# Side-chain replacements in a nanobody designed against a Dinghuibacter helix-turn-helix protein

The target was a helix-turn-helix protein from Dinghuibacter, possibly a single domain of it.

Target sequence: MEEKDTIWLGKFAAHLAGLMEAKGMSQRRLATLSGISLGKINKVVHAKANLTLTTLRKLAEGLDLPPSKLLDFDAE

Starting nanobody (VHH): QVQLVQSGGGLVQAGGSLRLSCAASVRISNIYIMGWYRQAPGKQRELVADIITSGNTYYADSGKGRFTISRDNAKNTVYLQMNRLKPEDTAVYYCHALILTDKVEEAWGQGTQVTVSS

Predicted starting complex, target first:
């Protein structure tokens, strides 16, 4: 994985973790609401997995947010 | 520039234990991911374990159930406790951090040799 990809996934992971914290949502609760496995969610918040667009949609549904909010992080 | 200083490591008999330490030059509460990678001769560097700011942990399969990552925010240090060591755990272990604050950077420790004899 390229360095740019590692940094990008890290920023996404931190942003997702922040959205979960703001909603008081555990990884286990998000897994239930999104239908994504707990193991996959854990990999994502540790920047160990890339996402498909359909995975992004499911995470957004589980958080009750529009998908655009999950990508609303500063690349800087 | 964030600096990571490792300690611990060395030679141990199979079945033994070692504790690796990694001290950061900045508050580890400001480092989103800290953890450990290892590299055996002739092999690629591979993840061992890491911990994120919430305290949640991730373990690669090779050490799962035997290795424990933890942190002490007061000492700015992350630890890797390695139990029931096997010869295949022999490698150079590297501390790693991904800092995502004002200036995004990746930092690596100097490496420490772990040798497990049979």
């Amino acid at each position: 994985m390229e360095e740019k990809d590692t940094i990008w996934l890290g920023k996404f992971a931190a942003h997702l973790a922040g959205l979960m914290e703001a909603k008081g949502m555990s990884q286990r609760r998000l897994a239930t609401l999104s239908g994504i496995s707990l193991g996959k969610i854990n990999k994502v918040v540790h920047a160990k997995a890339n996402l498909t667009l359909t995975t992004l949609r499911k995470l957004a549904e589980g958080l009750d947010l529009p998908p655009s909010k999950l990508l609303d992080f500063d690349a800087e | 520039q964030v600096q990571l200083v490792q300690s611990g490591g060395g030679l141990v008999q199979a079945g033994g234990s070692l504790r690796l330490s990694c001290a950061a030059s900045v508050r580890i509460s400001n480092i989103y991911i800290m953890g450990w990678y290892r590299q055996a001769p002739g092999k690629q560097r591979e993840l061992v374990a890491d911990i994120i700011t919430s305290g949640n942990t991730y373990y690669a399969d090779s050490g799962k159930g035997r290795f424990t990552i933890s942190r002490d925010n007061a000492k700015n240090t992350v630890y890797l406790q390695m139990n029931r060591l096997k010869p295949e755990d022999t490698a150079v272990y590297y501390c790693h951090a991904l800092i995502l604050t004002d200036k995004v950077e990746e930092a690596w420790g100097q490496g420490t040799q772990v040798t497990v004899s049979s």

Residues are numbered sequentially along each chain, not by an antibody convention. The target site was mostly helical, comprising a stretch from Glu3 to Ala17 and a second patch formed by Gln27, Asn42, Lys43, Val45, His46 and the loop residue Lys48. The nanobody's CDR3 faced the first region, CDR2 faced the second, and CDR1 reached both.

All structures and effects on binding described here were computed rather than measured. Each design was made from the running best, initially the starting nanobody, and compared with it.

## I33P

The I33P variant's affinity for the target was estimated to be far lower than that of the running best. Ile33, in CDR1, had rested against the target's His46, whereas the proline variant had no reliable binding pose. Proline has a shorter reach and lacks a backbone NH, so it may have both weakened this packing and distorted the end of the loop.

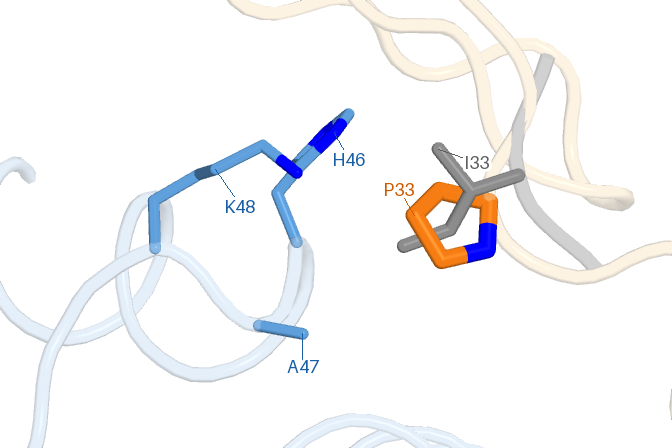
The I33P replacement near the target's His46, Ala47 and Lys48, with the old side chain gray, the new one orange and target residues blue, as in all close-ups. The close-ups each come from a single predicted structure, whose polar contacts are dashed; only those that persist from model to model count as bonds in the text.

## S54R and Y58N

The S54R/Y58N variant was predicted to be a weaker binder than the running best. In CDR2, Ser54 had made no persistent target contact, while Tyr58 had lain against the target's Lys43, His46 and Lys48. The variant could not be placed with confidence. Asparagine may have been too small to substitute for the ring, or arginine may have been unwelcome near a lysine-bearing surface; the two effects were not separated.

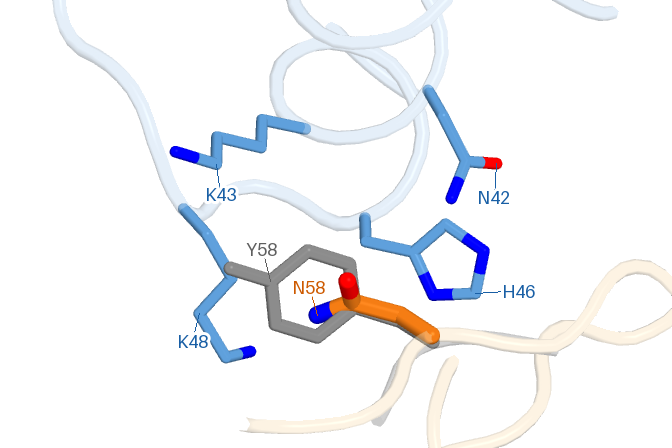
The Y58N replacement with the target's Asn42, Lys43, His46 and Lys48.

## N56S

The predicted outcome of N56S was a gain in binding to the target. Asn56, in CDR2, had hydrogen-bonded to the target's Gln27 and His46. Serine kept both partners, added Asn42, and also bonded to His46 through its own backbone. The shorter side chain probably let the loop settle closer to this polar patch. N56S was carried forward into the running best.

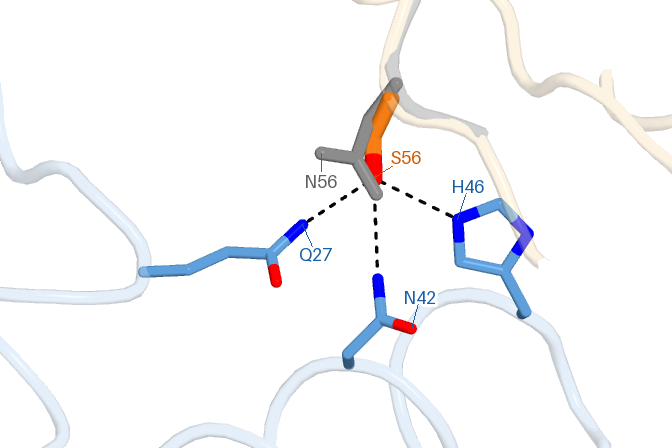
The N56S replacement with the target's Gln27, Asn42 and His46.

## Y32Q and Y58E

The affinity of the Y32Q/Y58E variant was estimated to be far below that of the running best, and no dependable pose emerged. Tyr32, in CDR1, had hydrogen-bonded to the backbone of the target's Ala13 and Val45 while covering Ala13, Ala14 and Ala17. Tyr58 had packed against the target's Lys43, His46 and Lys48. Removing both rings presumably cost too much contact surface, even with a glutamate introduced near the lysines.

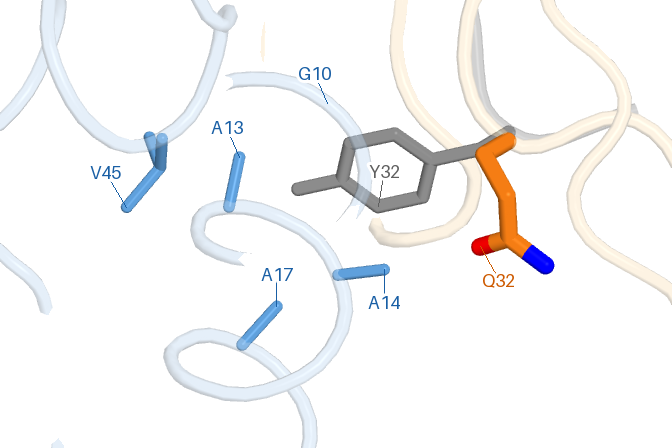
The Y32Q replacement with the target's Gly10, Ala13, Ala14, Ala17 and Val45.

## I52G

The I52G variant was modelled as a much weaker binder than the running best. Ile52, in CDR2, had fitted against the target's Val45 and His46. With glycine, the position of the nanobody became uncertain. Deleting the side chain probably left a gap over this nonpolar spot and may also have loosened the loop.

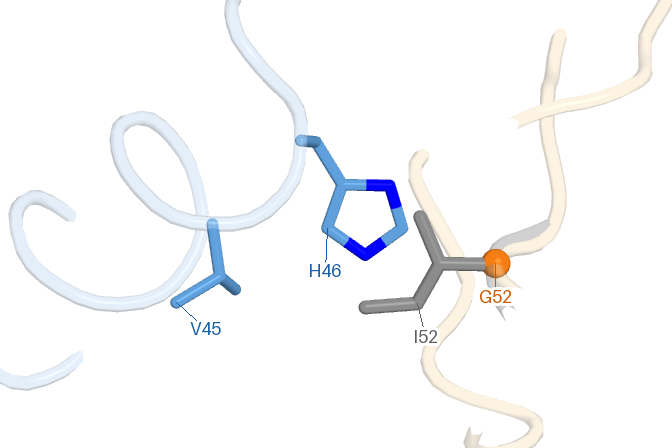
The I52G variant laid onto the earlier design's pose, with the target's Val45 and His46.

## D50N

The computed outcome of D50N was a large loss of binding. Asp50, in CDR2, had formed a hydrogen bond with the target's His46 and a salt bridge with Lys48. Asparagine bonded to both the side chain and backbone of His46 but could not form the salt bridge. The binder's Leu98 gained contact with the target's Gly10, while the backbones of its Ser56 and Thr57 lost their bonds to His46 and Asn42, respectively. The amide may therefore have unsettled the wider CDR2 network, and the loss could not be assigned to charge alone.

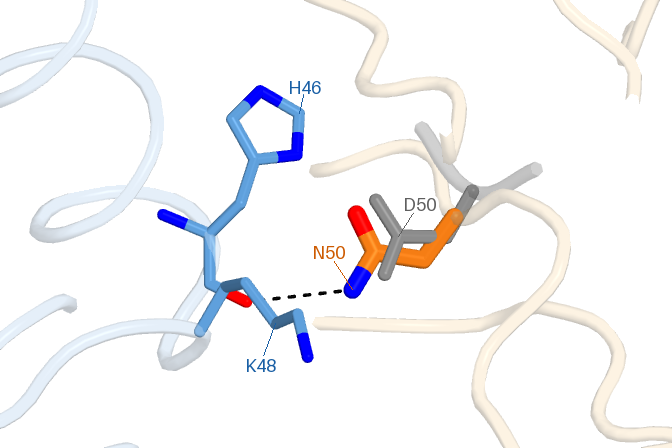
The D50N replacement with the target's His46 and Lys48.

## D102E

The D102E variant's affinity was estimated to be close to that of the running best. Neither aspartate nor glutamate at this CDR3 position touched the target consistently, so lengthening the acidic side chain apparently mattered little. The replacement was not retained.

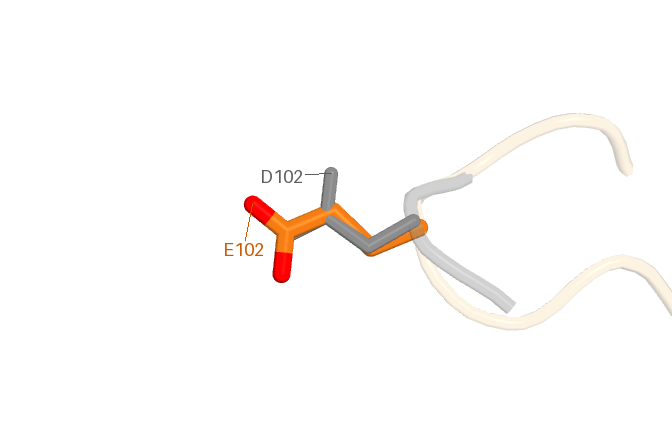
The D102E replacement, with no target residue close enough to be drawn.

## D50R

The D50R variant was expected to be a far weaker binder than the running best. In place of the interactions of Asp50 with the target's His46 and Lys48, it offered a long, positively charged side chain, and no convincing pose was found. Crowding and repulsion from Lys48 were both plausible causes.

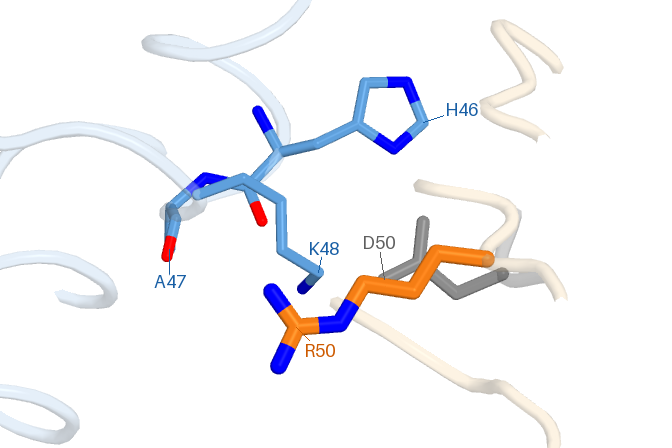
The D50R variant laid onto the earlier design's pose, with the target's His46, Ala47 and Lys48.

## Y32W and D102M

The predicted outcome of Y32W with D102M was a loss of binding. Tryptophan packed against the target's Gly10, Ala13, Ala14 and Ala47, but lacked the tyrosine's hydrogen bonds to the backbone of Ala13 and Val45. The binder's neighbouring Ile33 also lost contact with His46. Met102, like the aspartate before it, had no stable target partner. The contacts thus pointed toward the missing tyrosine hydroxyl or the bulkier ring, although Y32W was not examined alone.

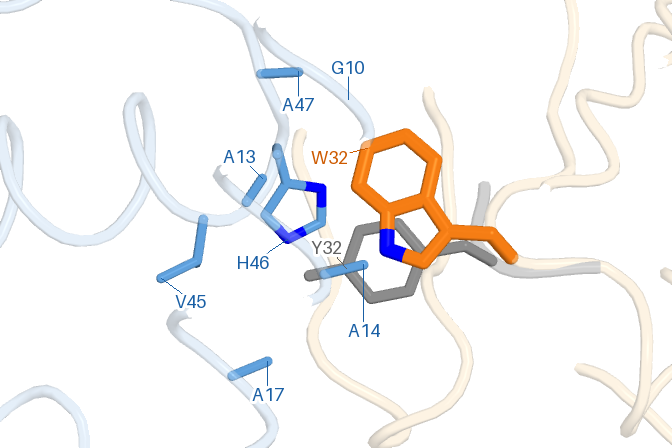
The Y32W replacement with the target's Gly10, Ala13, Ala14, Ala17, Val45, His46 and Ala47.

## I52G and L100F

The I52G/L100F variant's estimated affinity was far lower than that of the running best. Ile52 had covered the target's Val45 and His46, and Leu100, in CDR3, had covered Gly10 and Lys11. The variant had no well-defined pose. Because I52G alone had already produced a large predicted loss, this design showed only that phenylalanine at position 100 did not rescue it.

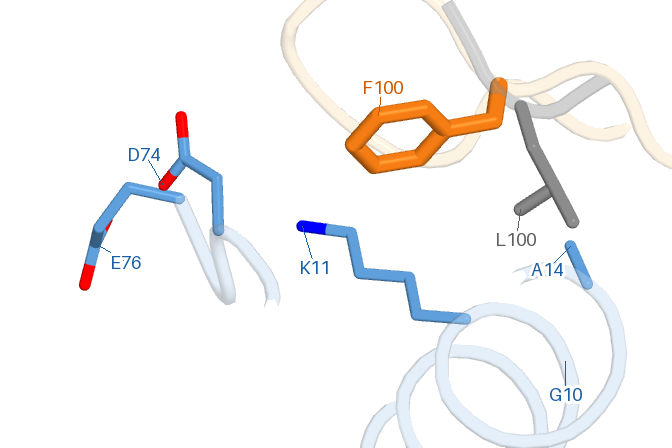
The L100F replacement, with the variant laid onto the earlier design's pose, near the target's Gly10, Lys11, Ala14, Asp74 and Glu76.

## I52F

The I52F variant was predicted to bind much more weakly than the running best. Phenylalanine still touched the target's Val45 but no longer His46, and the nanobody shifted. The binder's Asp50, Ser54 and Tyr58 gained packing against His46, Glu21 and Gln27, respectively. However, its Leu47 and Asp50 lost their packing and salt bridge with Lys48, and its Ser56 lost the bond to Gln27. Together with I52G, this suggested a space suited to a medium-sized aliphatic side chain.

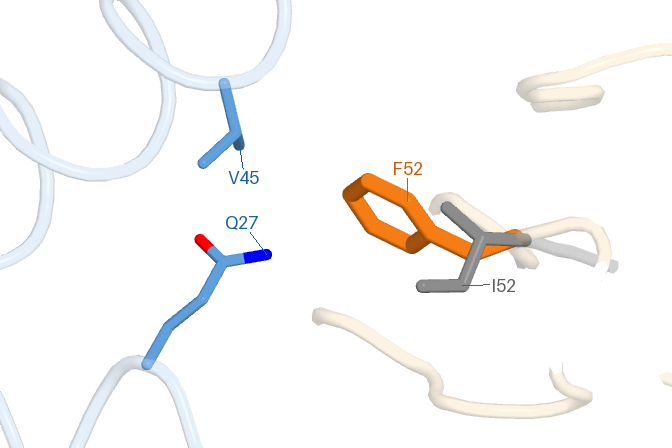
The I52F replacement, with the old binder laid onto the new pose, near the target's Gln27 and Val45.

## V104P

The modelled outcome of V104P was a gain in binding. Proline at this CDR3 position packed against the target's Ile7 and Lys11, as valine had, and the binder's Glu106 gained contact with Thr6. With so little change in contacts, one possible explanation was that proline stiffened the loop in a shape suited to the helix. V104P joined N56S in the running best.

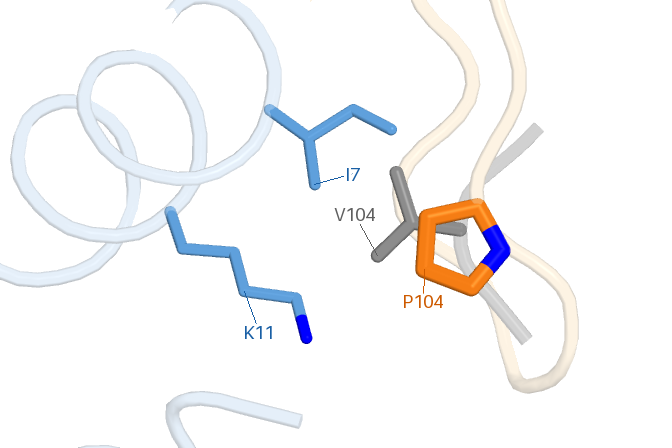
The V104P replacement with the target's Ile7 and Lys11.

## Y32T and T57V

The affinity of the Y32T/T57V variant was estimated to be far lower than that of the running best. Thr32 only grazed the target's Gly10 and Ala14, without the tyrosine's packing or its bonds to the backbone of Ala13 and Val45. In CDR2, the backbone of Thr57 had bonded to the target's Asn42, whereas Val57 merely brushed Asn42 and His46. The binder's Ile33 also left His46. Both loops appeared to have lost their hold, so neither replacement could be singled out.

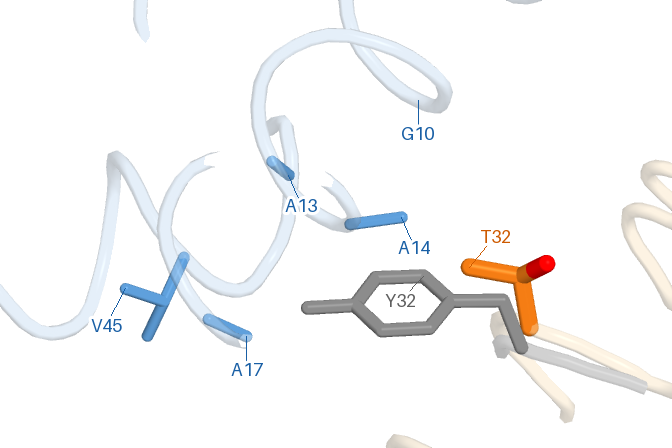
The Y32T replacement with the target's Gly10, Ala13, Ala14, Ala17 and Val45.

## E106V

The E106V variant was predicted to be neither stronger nor weaker than the running best. Glu106, in CDR3, had touched the target's Thr6 while lying near the like-charged Glu3. Valine removed that charge pairing and packed against Glu3 instead of Thr6. The repulsion may have been mild at this edge of the site, or its relief offset by the lost contact. Glutamate was kept.

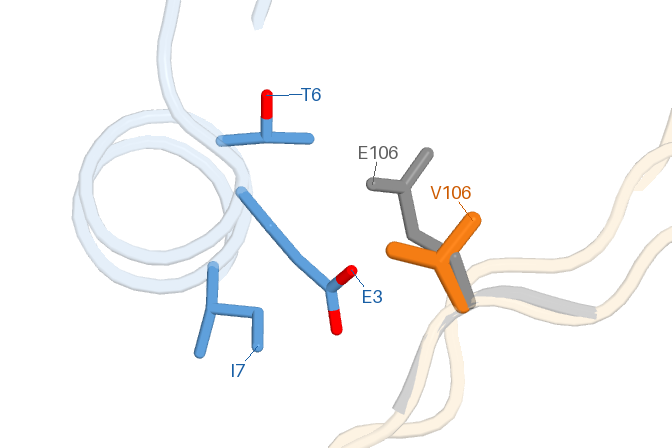
The E106V replacement with the target's Glu3, Thr6 and Ile7.

## I33R

The computed outcome of I33R was a loss of binding. Arginine exchanged the isoleucine's packing on the target's His46 for hydrogen bonds to the backbone of His46 and Ala47, and the binder's Leu100 gained contact with Ile7. However, the new positive charge lay close to the target's Lys48. That repulsion and the lost packing probably outweighed the added bonds.

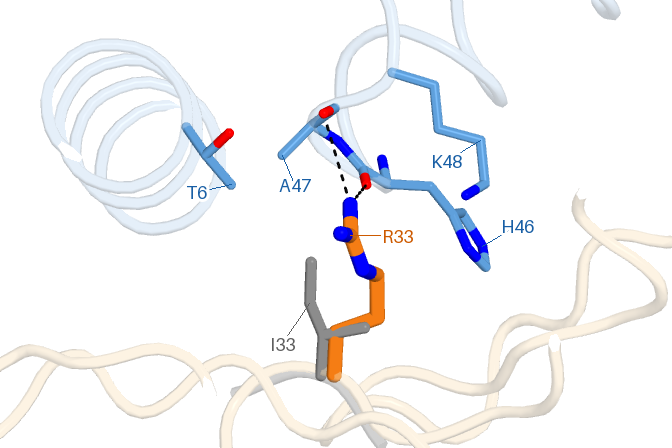
The I33R replacement with the target's Thr6, His46, Ala47 and Lys48.

## D50T and S54T

The D50T/S54T variant's affinity was estimated to be higher than that of the running best. Thr50 kept a hydrogen bond to the target's His46 but gave up the salt bridge to Lys48, which instead bonded to the binder's framework residue Tyr37. The backbone of the binder's Glu106 also gained a bond to Glu3. Thr54, like serine, made no lasting target contact.

A negative charge at position 50 was therefore dispensable in this design. Unlike asparagine, threonine was accompanied by an intact CDR2 network and a new partner for Lys48, which might explain the contrast, although a contribution from S54T could not be excluded. Both replacements were retained.

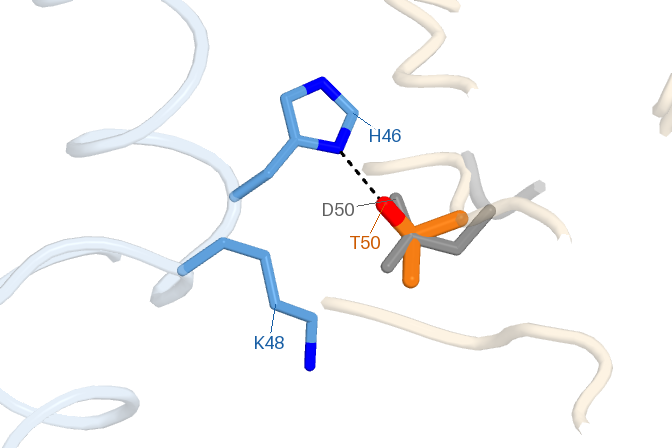
The D50T replacement with the target's His46 and Lys48.

## The final design and the target's preferences

The best design overall carried D50T, S54T, N56S and V104P. It was predicted to bind far better than the starting nanobody, with a confidently modelled interface.

Final sequence: QVQLVQSGGGLVQAGGSLRLSCAASVRISNIYIMGWYRQAPGKQRELVATIITTGSTYYADSGKGRFTISRDNAKNTVYLQMNRLKPEDTAVYYCHALILTDKPEEAWGQGTQVTVSS

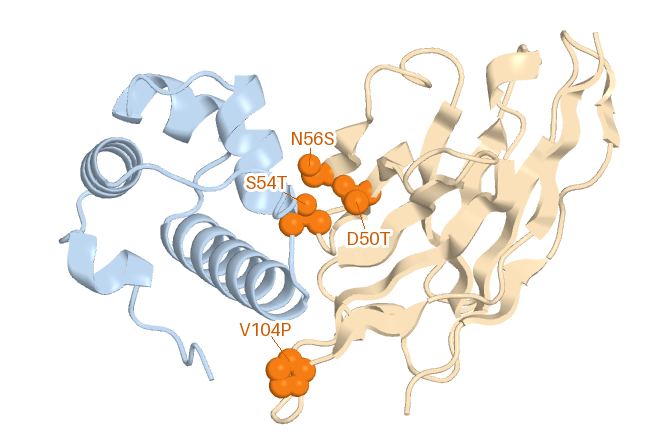
The whole final complex, with the target pale blue, the binder pale orange and the side chains that differ from the start shown as orange spheres.

The predictions favored a binder that closely surrounded the target's His46, with medium-sized aliphatic side chains at positions 33 and 52 and small hydroxyl-bearing ones at 56 and, alongside Thr54, at 50. They also favored keeping Tyr32, which covered the target's alanine patch and bonded to its backbone, and Tyr58, which lay against Lys43, His46 and Lys48. Both tyrosines, however, were replaced only in paired designs.

In the favored arrangement, the binder's Tyr37 and Leu47 engaged Lys48, and its Thr57 backbone held Asn42. Along the target's first helix, Leu98, Leu100 and Pro104 supplied nonpolar packing, with proline preferred to valine at 104. Positions 102 and 106 tolerated the single replacements tried.

The predictions argued against arginine at 33 or 50 near the target's Lys48, proline at 33, asparagine at 50, and either glycine or phenylalanine at 52. Overall, they favored a close fit that preserved the CDR2 hydrogen bonds over added bulk or positive charge.